The target is a DUF3846 domain-containing protein.

Target sequence: MAALEYVTLTGRIGALVVDYVDADTHPDEQIVSGFCDIFPRRPAGEILWADVTPRRGLALAPFRTRFDVSLGGELVTIVGGPVEILACNDALPIDELIYDLVFSQVRYDKRDQYIAPFAIRTLDTTGTIDLADPTLERLKPLANLKPLPTK

Starting nanobody, numbered sequentially along the chain: QVQLVESGGGLVQAGGSLRLSCAASGNIRNIIAMGWYRQTPGSQRELVATIELEGNSFAGNTNYVDSVKGRFTISGDNAKNTVYLQMSSLKPEDTAVYYCNLIKEATPAGLKEVYWGQGTQVTVSS

Predicted complex (target, then binder):
């Protein structure tokens, strides 16, 4: 019996930035902020009819996550919970599910920082994907994705 | 599961009016939006009107396809979990099967569930 699968995304801001972090800075004194916007690489308006019981129609939408200073710069949902995304598996009528990640307004070590966008694959993946893992397969992102609007 | 039951379709003369209803039942918590789509044979299902929920109320934004603006009005009744499409000044090109849909929040973030009704036929004669 097929079931939907999810993965948790993690990633500390300090491990994701390309610049060196001042090792003498006390963690509680760092200004940490920034967003990671997660874009499912699927056609707009698509409904995925999941082969689960009962059968479910699912739509995937982009959503915003943030880095939380109180958690050492860890990636969380806007409300501070774990970041979970739908993973590709036999329950879905697709061969792969890729997410484009776009970072914006990143501040770390009292400076604006840059984290290059990239994409990740979720096929046959369960548990956790650490975005800062140097062994993570980083895919080429879609061109011209813009950060989600602030409201 | 969510069930959507459309009613109010039928045959009407051009220039006439109809009111479609869509009653939602089942697990209807966390609804984001409800709407009406229509489809003619050989075409893709297309948007007619949507209404967003603000809180638990049908007080959010509405959106209409240009061809029905000024003629159709979408509204909802919170107590009955029902949306309506008031169609006025009907034209033969409005002839289609009209489908209600409902979109609700799911977990985790970025995941939504989409439900459709079985459809109701609207035929506008000239």
């Amino acid at each position: 019996m097929a079931a939907l699968e999810y993965v948790t995304l993690t990633g500390r801001i300090g491990a994701l930035v390309v610049d060196y972090v001042d090792a003498d800075t006390h963690p509680d004194e760092q200004i940490v902020s920034g967003f990671c916007d997660i874009f499912p690489r699927r056609p707009a308006g698509e409904i995925l009819w999941a082969d689960v019981t009962p059968r479910r129609g699912l739509a995937l939408a982009p959503f915003r996550t943030r880095f939380d200073v109180s958690l050492g710069g860890e990636l969380v949902t806007i409300v501070g919970g774990p970041v979970e995304i739908l993973a590709c598996n036999d329950a879905l009528p697709i061969d792969e599910l890729i997410y484009d990640l776009v970072f914006s307004q990143v501040r770390y070590d009292k400076r604006d920082q840059y984290i290059a966008p990239f994409a990740i694959r979720t096929l046959d993946t369960t548990g956790t994907i650490d975005l800062a893992d140097p062994t993570l397969e980083r895919l080429k992102p879609l061109a011209n994705l813009k950060p989600l609007p602030t409201k | 599961q969510v069930q959507l039951v459309e009613s109010g379709g039928g045959l009407v003369q051009a220039g006439g009016s109809l009111r479609l209803s869509c009653a939602a039942s089942g697990n209807i918590r966390n609804i984001i939006a409800m709407g009406w789509y229509r489809q003619t044979p050989g075409s893709q299902r297309e948007l007619v009107a949507t209404i967003e929920l603000e809180g638990n109320s049908f007080a959010g934004n509405t959106n209409y396809v240009d061809s029905v603006k000024g003629r159709f009005t979408i509204s909802g009744d919170n107590a009955k979990n029902t949306v309506y499409l008031q169609m006025s000044s009907l034209k033969p090109e409005d002839t289609a099967v009209y489908y209600c849909n409902l979109i609700k929040e799911a977990t985790p973030a970025g995941l939504k569930e989409v439900y459709w009704g079985q459809g109701t036929q609207v035929t506008v004669s000239s």

All structures and binding outcomes here are predictions from modelled target–binder complexes, not measurements.

Trial 1 combines A109L and G110R in the binder's CDR3, and this form is predicted to perform far worse against the target than the running best, the starting design. Beforehand, A109 rests against target F63 and G110 forms a backbone hydrogen bond with target A61. The variant cannot be placed reliably on the target. Larger side chains may crowd this close approach, but the two mutations' effects are not separated.

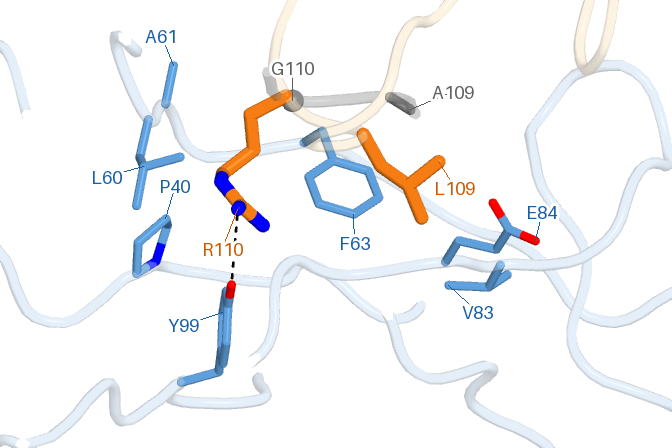
A109L and G110R near target A61, F63 and E84, with old side chains gray, new ones orange and target residues blue. In every panel, a dashed line is a polar contact in that particular model; a bond that most other predictions lack is treated as absent in the text.

In trial 2, grafting E113S onto the running best loosens its predicted grip. In CDR3, E113 forms a salt bridge with target R56, which a short, neutral serine cannot reproduce. Losing that charge pair is a plausible cause, although the variant's binding geometry is uncertain.

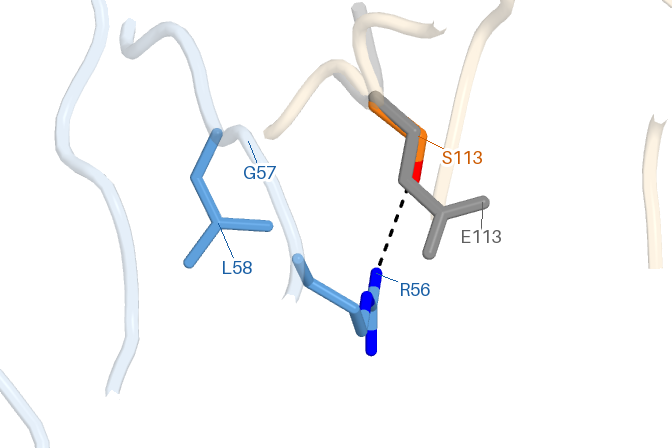
E113S beside target R56, G57 and L58.

Trial 3 looks at A109E with L111T, a pair that severely impairs predicted binding. The original CDR3 residues make nonpolar contacts, A109 with target F63 and L111 with target L58, and no dependable arrangement emerges for their replacements. A charge beside an aromatic ring and a shorter, more polar substitute for leucine could each contribute.

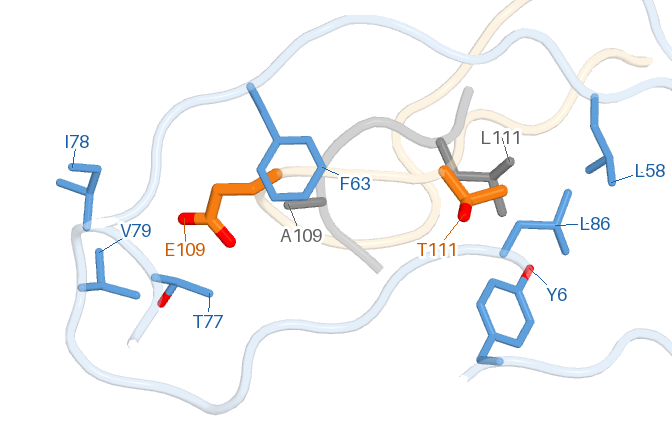
A109E and L111T among target Y6, L58, F63 and T77.

The A109G form in trial 4 is predicted to perform far worse than the running best, with no well-defined position on the target. Glycine removes the methyl group that meets target F63 and makes the backbone more flexible. This suggests that even alanine's small side chain matters, through packing, loop shape or both.

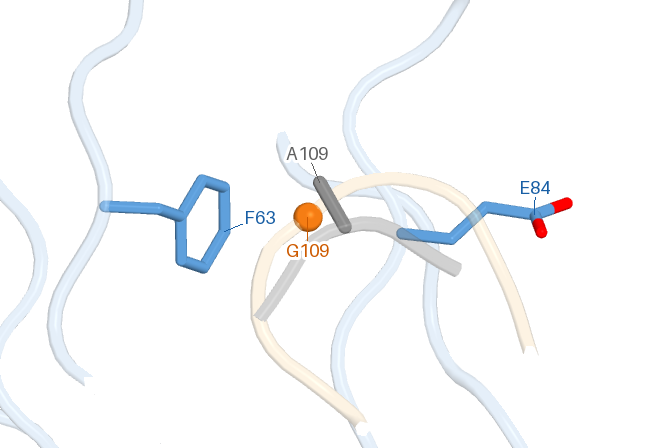
A109G with target F63 and E84.

In trial 5, adding L111Y and E113L to the running best greatly loosens its modelled grip. A bulkier ring replaces the leucine lying against target L58, while the charge that pairs with target R56 disappears. Either could be costly, and the modelled complex is too uncertain to show new contacts.

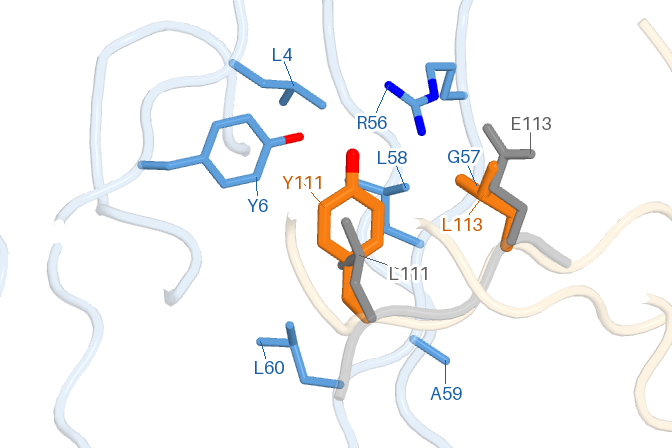
L111Y and E113L laid onto the earlier design's pose, near target Y6, R56, L58 and L60.

Trial 6 examines G110L, which sharply impairs predicted binding and leaves the binder's placement unresolved. G110 hydrogen-bonds to target A61 through its backbone. Leucine could in principle do the same, so the likely difficulty is a lack of room for its side chain or a backbone conformation that suits glycine.

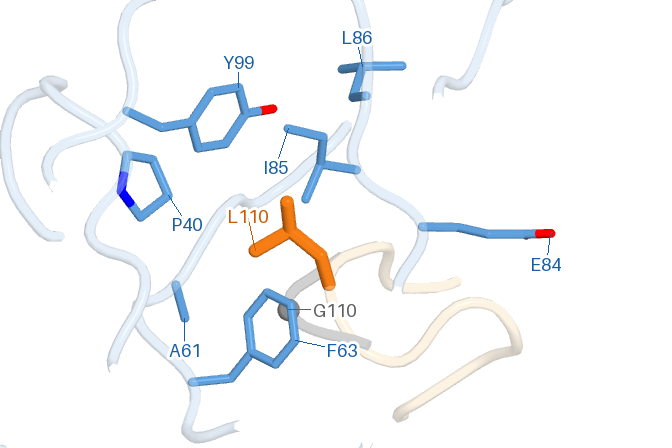
G110L among target A61, F63, E84 and L86.

Against the target, the A106P form in trial 7 is expected to perform far worse than the running best. A106 lies in CDR3 without a persistent target contact, and the variant yields no trustworthy complex, so contacts do not explain the loss. Proline restricts the backbone and removes an amide hydrogen, which may distort the loop leading into the interface.

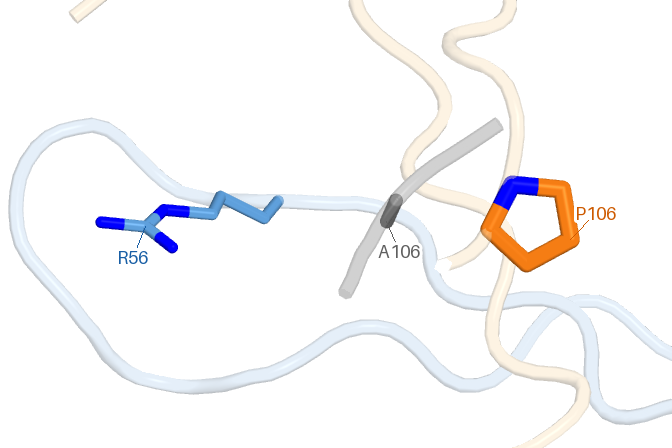
A106P near target R56.

In trial 8, grafting R29S and K112Y onto the running best improves its predicted grip. Position 29 in CDR1 has no lasting target contact as either residue. In CDR3, Y112 keeps lysine's backbone hydrogen bond to target A59 and adds packing against target A59 and A61, whose small nonpolar side chains can accommodate a flat ring. Binder L111 also gains contact with target L60. The contacts point toward the tyrosine, but neither mutation is tested alone. Both carry forward in the new running best.

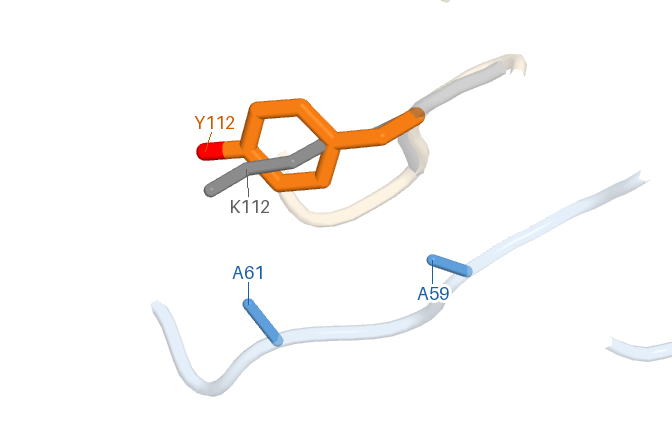
K112Y beside target A59 and A61.

Trial 9 turns to A109N with G110L, which together strongly impair predicted binding. The alanine against target F63 becomes larger and polar, and the glycine bonded to target A61 gains a side chain. No reliable contacts can be assigned afterward. G110L was already damaging alone, so the result says little about asparagine.

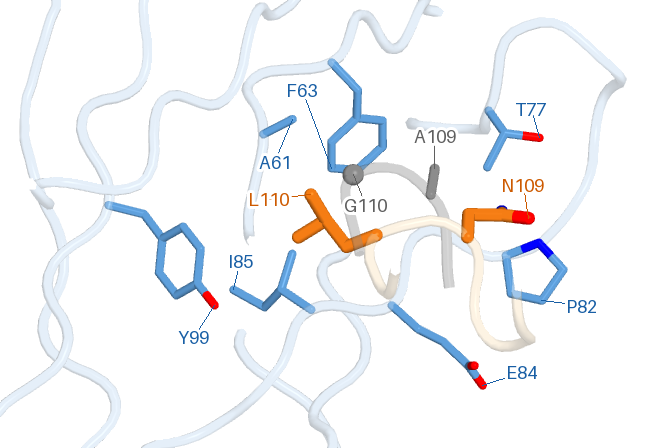
A109N and G110L near target A61, F63, T77 and E84.

The E105G form in trial 10 is predicted to perform worse than the running best. Neither residue at this CDR3 position steadily engages the target, leaving the decline unexplained by contacts. Glycine may let the loop stray more readily from its bound shape.

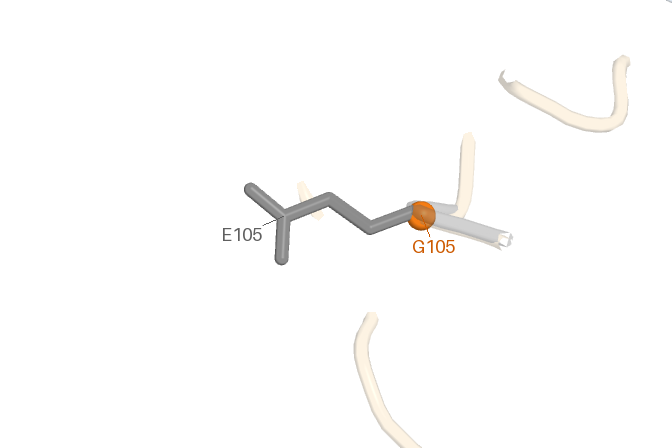
E105G, with no target residue close enough to draw.

In trial 11, introducing V114A into the running best loosens its computed grip. This CDR3 position retains its backbone hydrogen bond to target G57 but loses its packing against target I47. Nearby, binder E113 gains packing with target R56 and L58, while binder L111 loses target L58. Alanine appears too short to replace valine's hydrophobic contact.

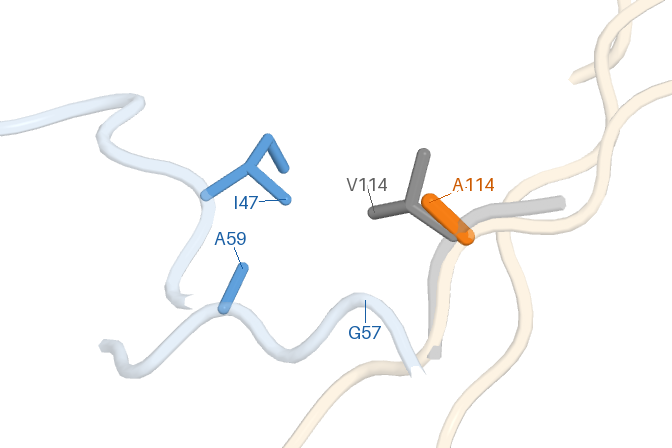
V114A with target I47, G57 and A59.

Trial 12 looks at E113Q with V114S, a combination that greatly impairs predicted binding. Glutamine lacks the charge for the salt bridge to target R56, and serine is a small, polar substitute for the valine against target I47. The variant has no convincing bound arrangement, but the result agrees with the earlier single mutations at both positions.

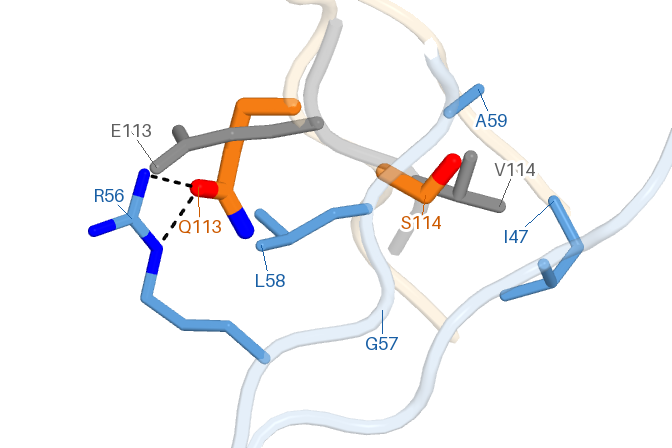
E113Q and V114S near target I47, R56 and G57.

Against the target, the A106L form in trial 13 is predicted to perform better than the running best. Where alanine has no stable contact, leucine just grazes target R56 and L58. Elsewhere in CDR3, P108 exchanges target Y6 and E84 for target T77 and V79, and L111 exchanges target L58 for target Y6. The gain may therefore owe more to a resettled loop than to leucine's own light contacts. A106L joins R29S and K112Y in the running best.

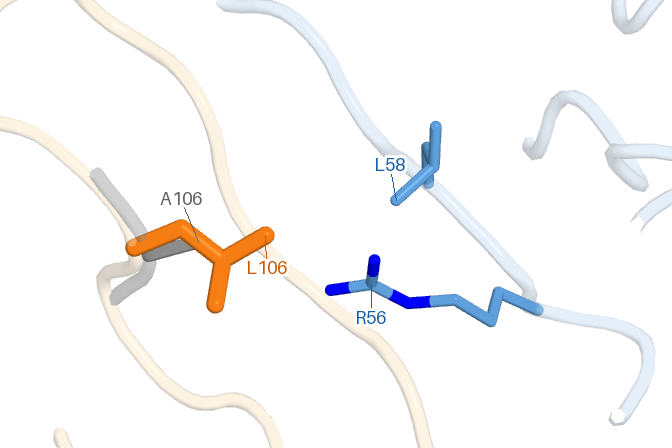
A106L beside target R56 and L58.

In trial 14, grafting S57R onto the running best leaves its predicted grip essentially unchanged. This CDR2 position makes no sustained target contact before or after, so the added length and positive charge apparently find no partner. The mutation is not kept.

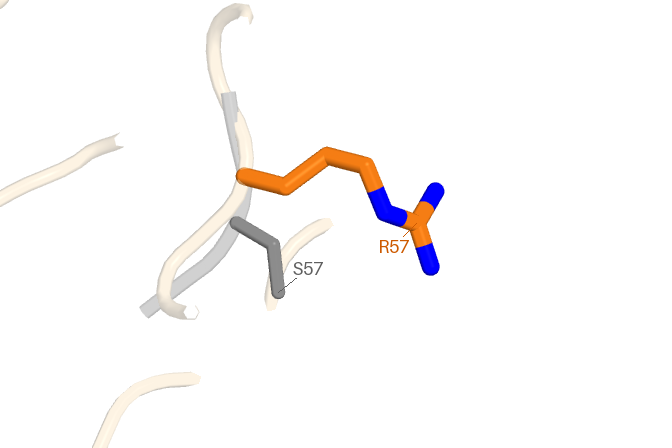
S57R, with no target residue near enough to show.

Trial 15 examines A109H with L111I, which together severely impair predicted binding. H109 keeps alanine's contact with target F63, adds target T77 and E84, and hydrogen-bonds to the backbone of target P82 and E84. I111 keeps leucine's contacts with target Y6 and L60 and adds target L86. However, binder P108 loses its packing against target T77 and V79. The added contacts may come at the cost of displacing the loop or burying a polar ring, though neither mutation can be blamed individually.

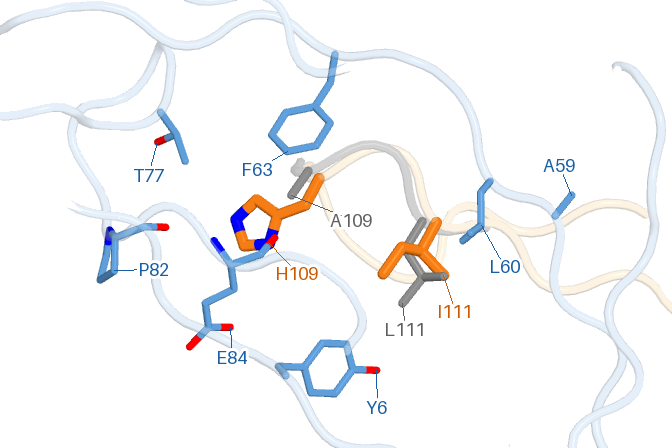
A109H and L111I among target Y6, L60, F63, T77, P82 and E84.

The I31V form in trial 16 is predicted to perform on a par with the running best and is not retained. It shortens a CDR1 side chain that has no regular target contact in either form, consistent with the neutral result.

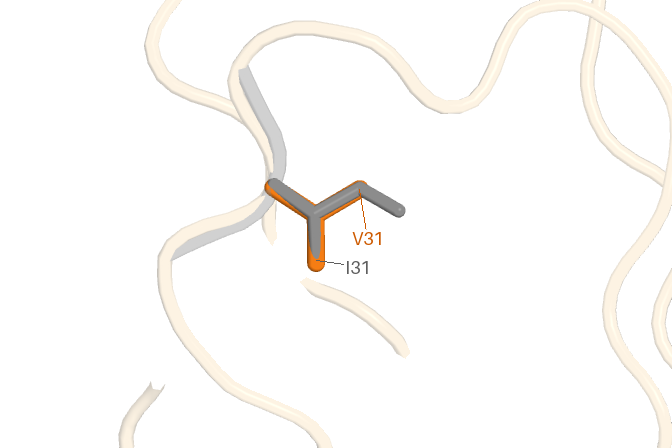
I31V, with no target residue within drawing range.

In trial 17, adding I28L to the running best leaves its modelled grip about the same. The mutation changes the branching of a hydrophobic CDR1 side chain, and neither isomer consistently touches the target. I28 stays in place.

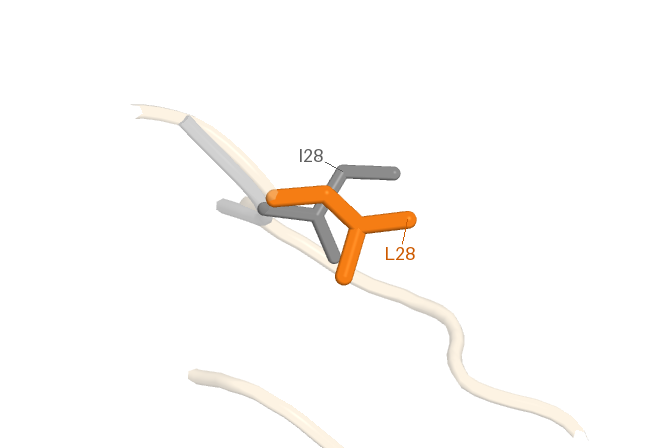
I28L, with no target residue close enough to appear.

The best design overall is that of trial 13, carrying R29S, K112Y and A106L. It is predicted to bind far better than the starting nanobody, with moderate confidence in its modelled interface.

Final sequence: QVQLVESGGGLVQAGGSLRLSCAASGNISNIIAMGWYRQTPGSQRELVATIELEGNSFAGNTNYVDSVKGRFTISGDNAKNTVYLQMSSLKPEDTAVYYCNLIKELTPAGLYEVYWGQGTQVTVSS

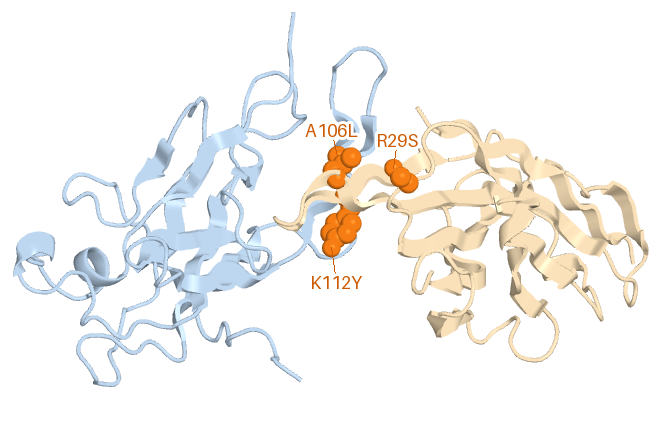
The whole final complex, with the target pale blue, the binder pale orange and the side chains changed by R29S, A106L and K112Y as orange spheres.

The predictions favor a binder that lays CDR3 along a target strand, with backbone hydrogen bonds from binder G110, Y112 and V114 to target A61, A59 and G57, respectively. Around this pairing, they favor glycine at 110, alanine at 109 against target F63, an acidic residue at 113 for target R56, and a hydrophobic side chain at 114 large enough to reach target I47. Leucine is preferred to alanine at 106. An aromatic ring at 112 over target A59 and A61 also appears useful, although it is tested only alongside R29S. Nonpolar packing completes the modelled interface: binder P108 meets target T77 and V79, binder L111 meets target Y6 and L60, and framework W116 meets target I47 and W49.

The predictions argue against bulk at binder position 110, loss of the charge at 113, a smaller residue at 114, proline at 106 and glycine at 105 or 109. Larger residues at 109 and replacements for L111 also fare poorly, though only in paired mutations. The single changes at binder positions 28, 31 and 57 make little difference, so the favored route is to add packing around CDR3 while preserving its backbone pairing with the target.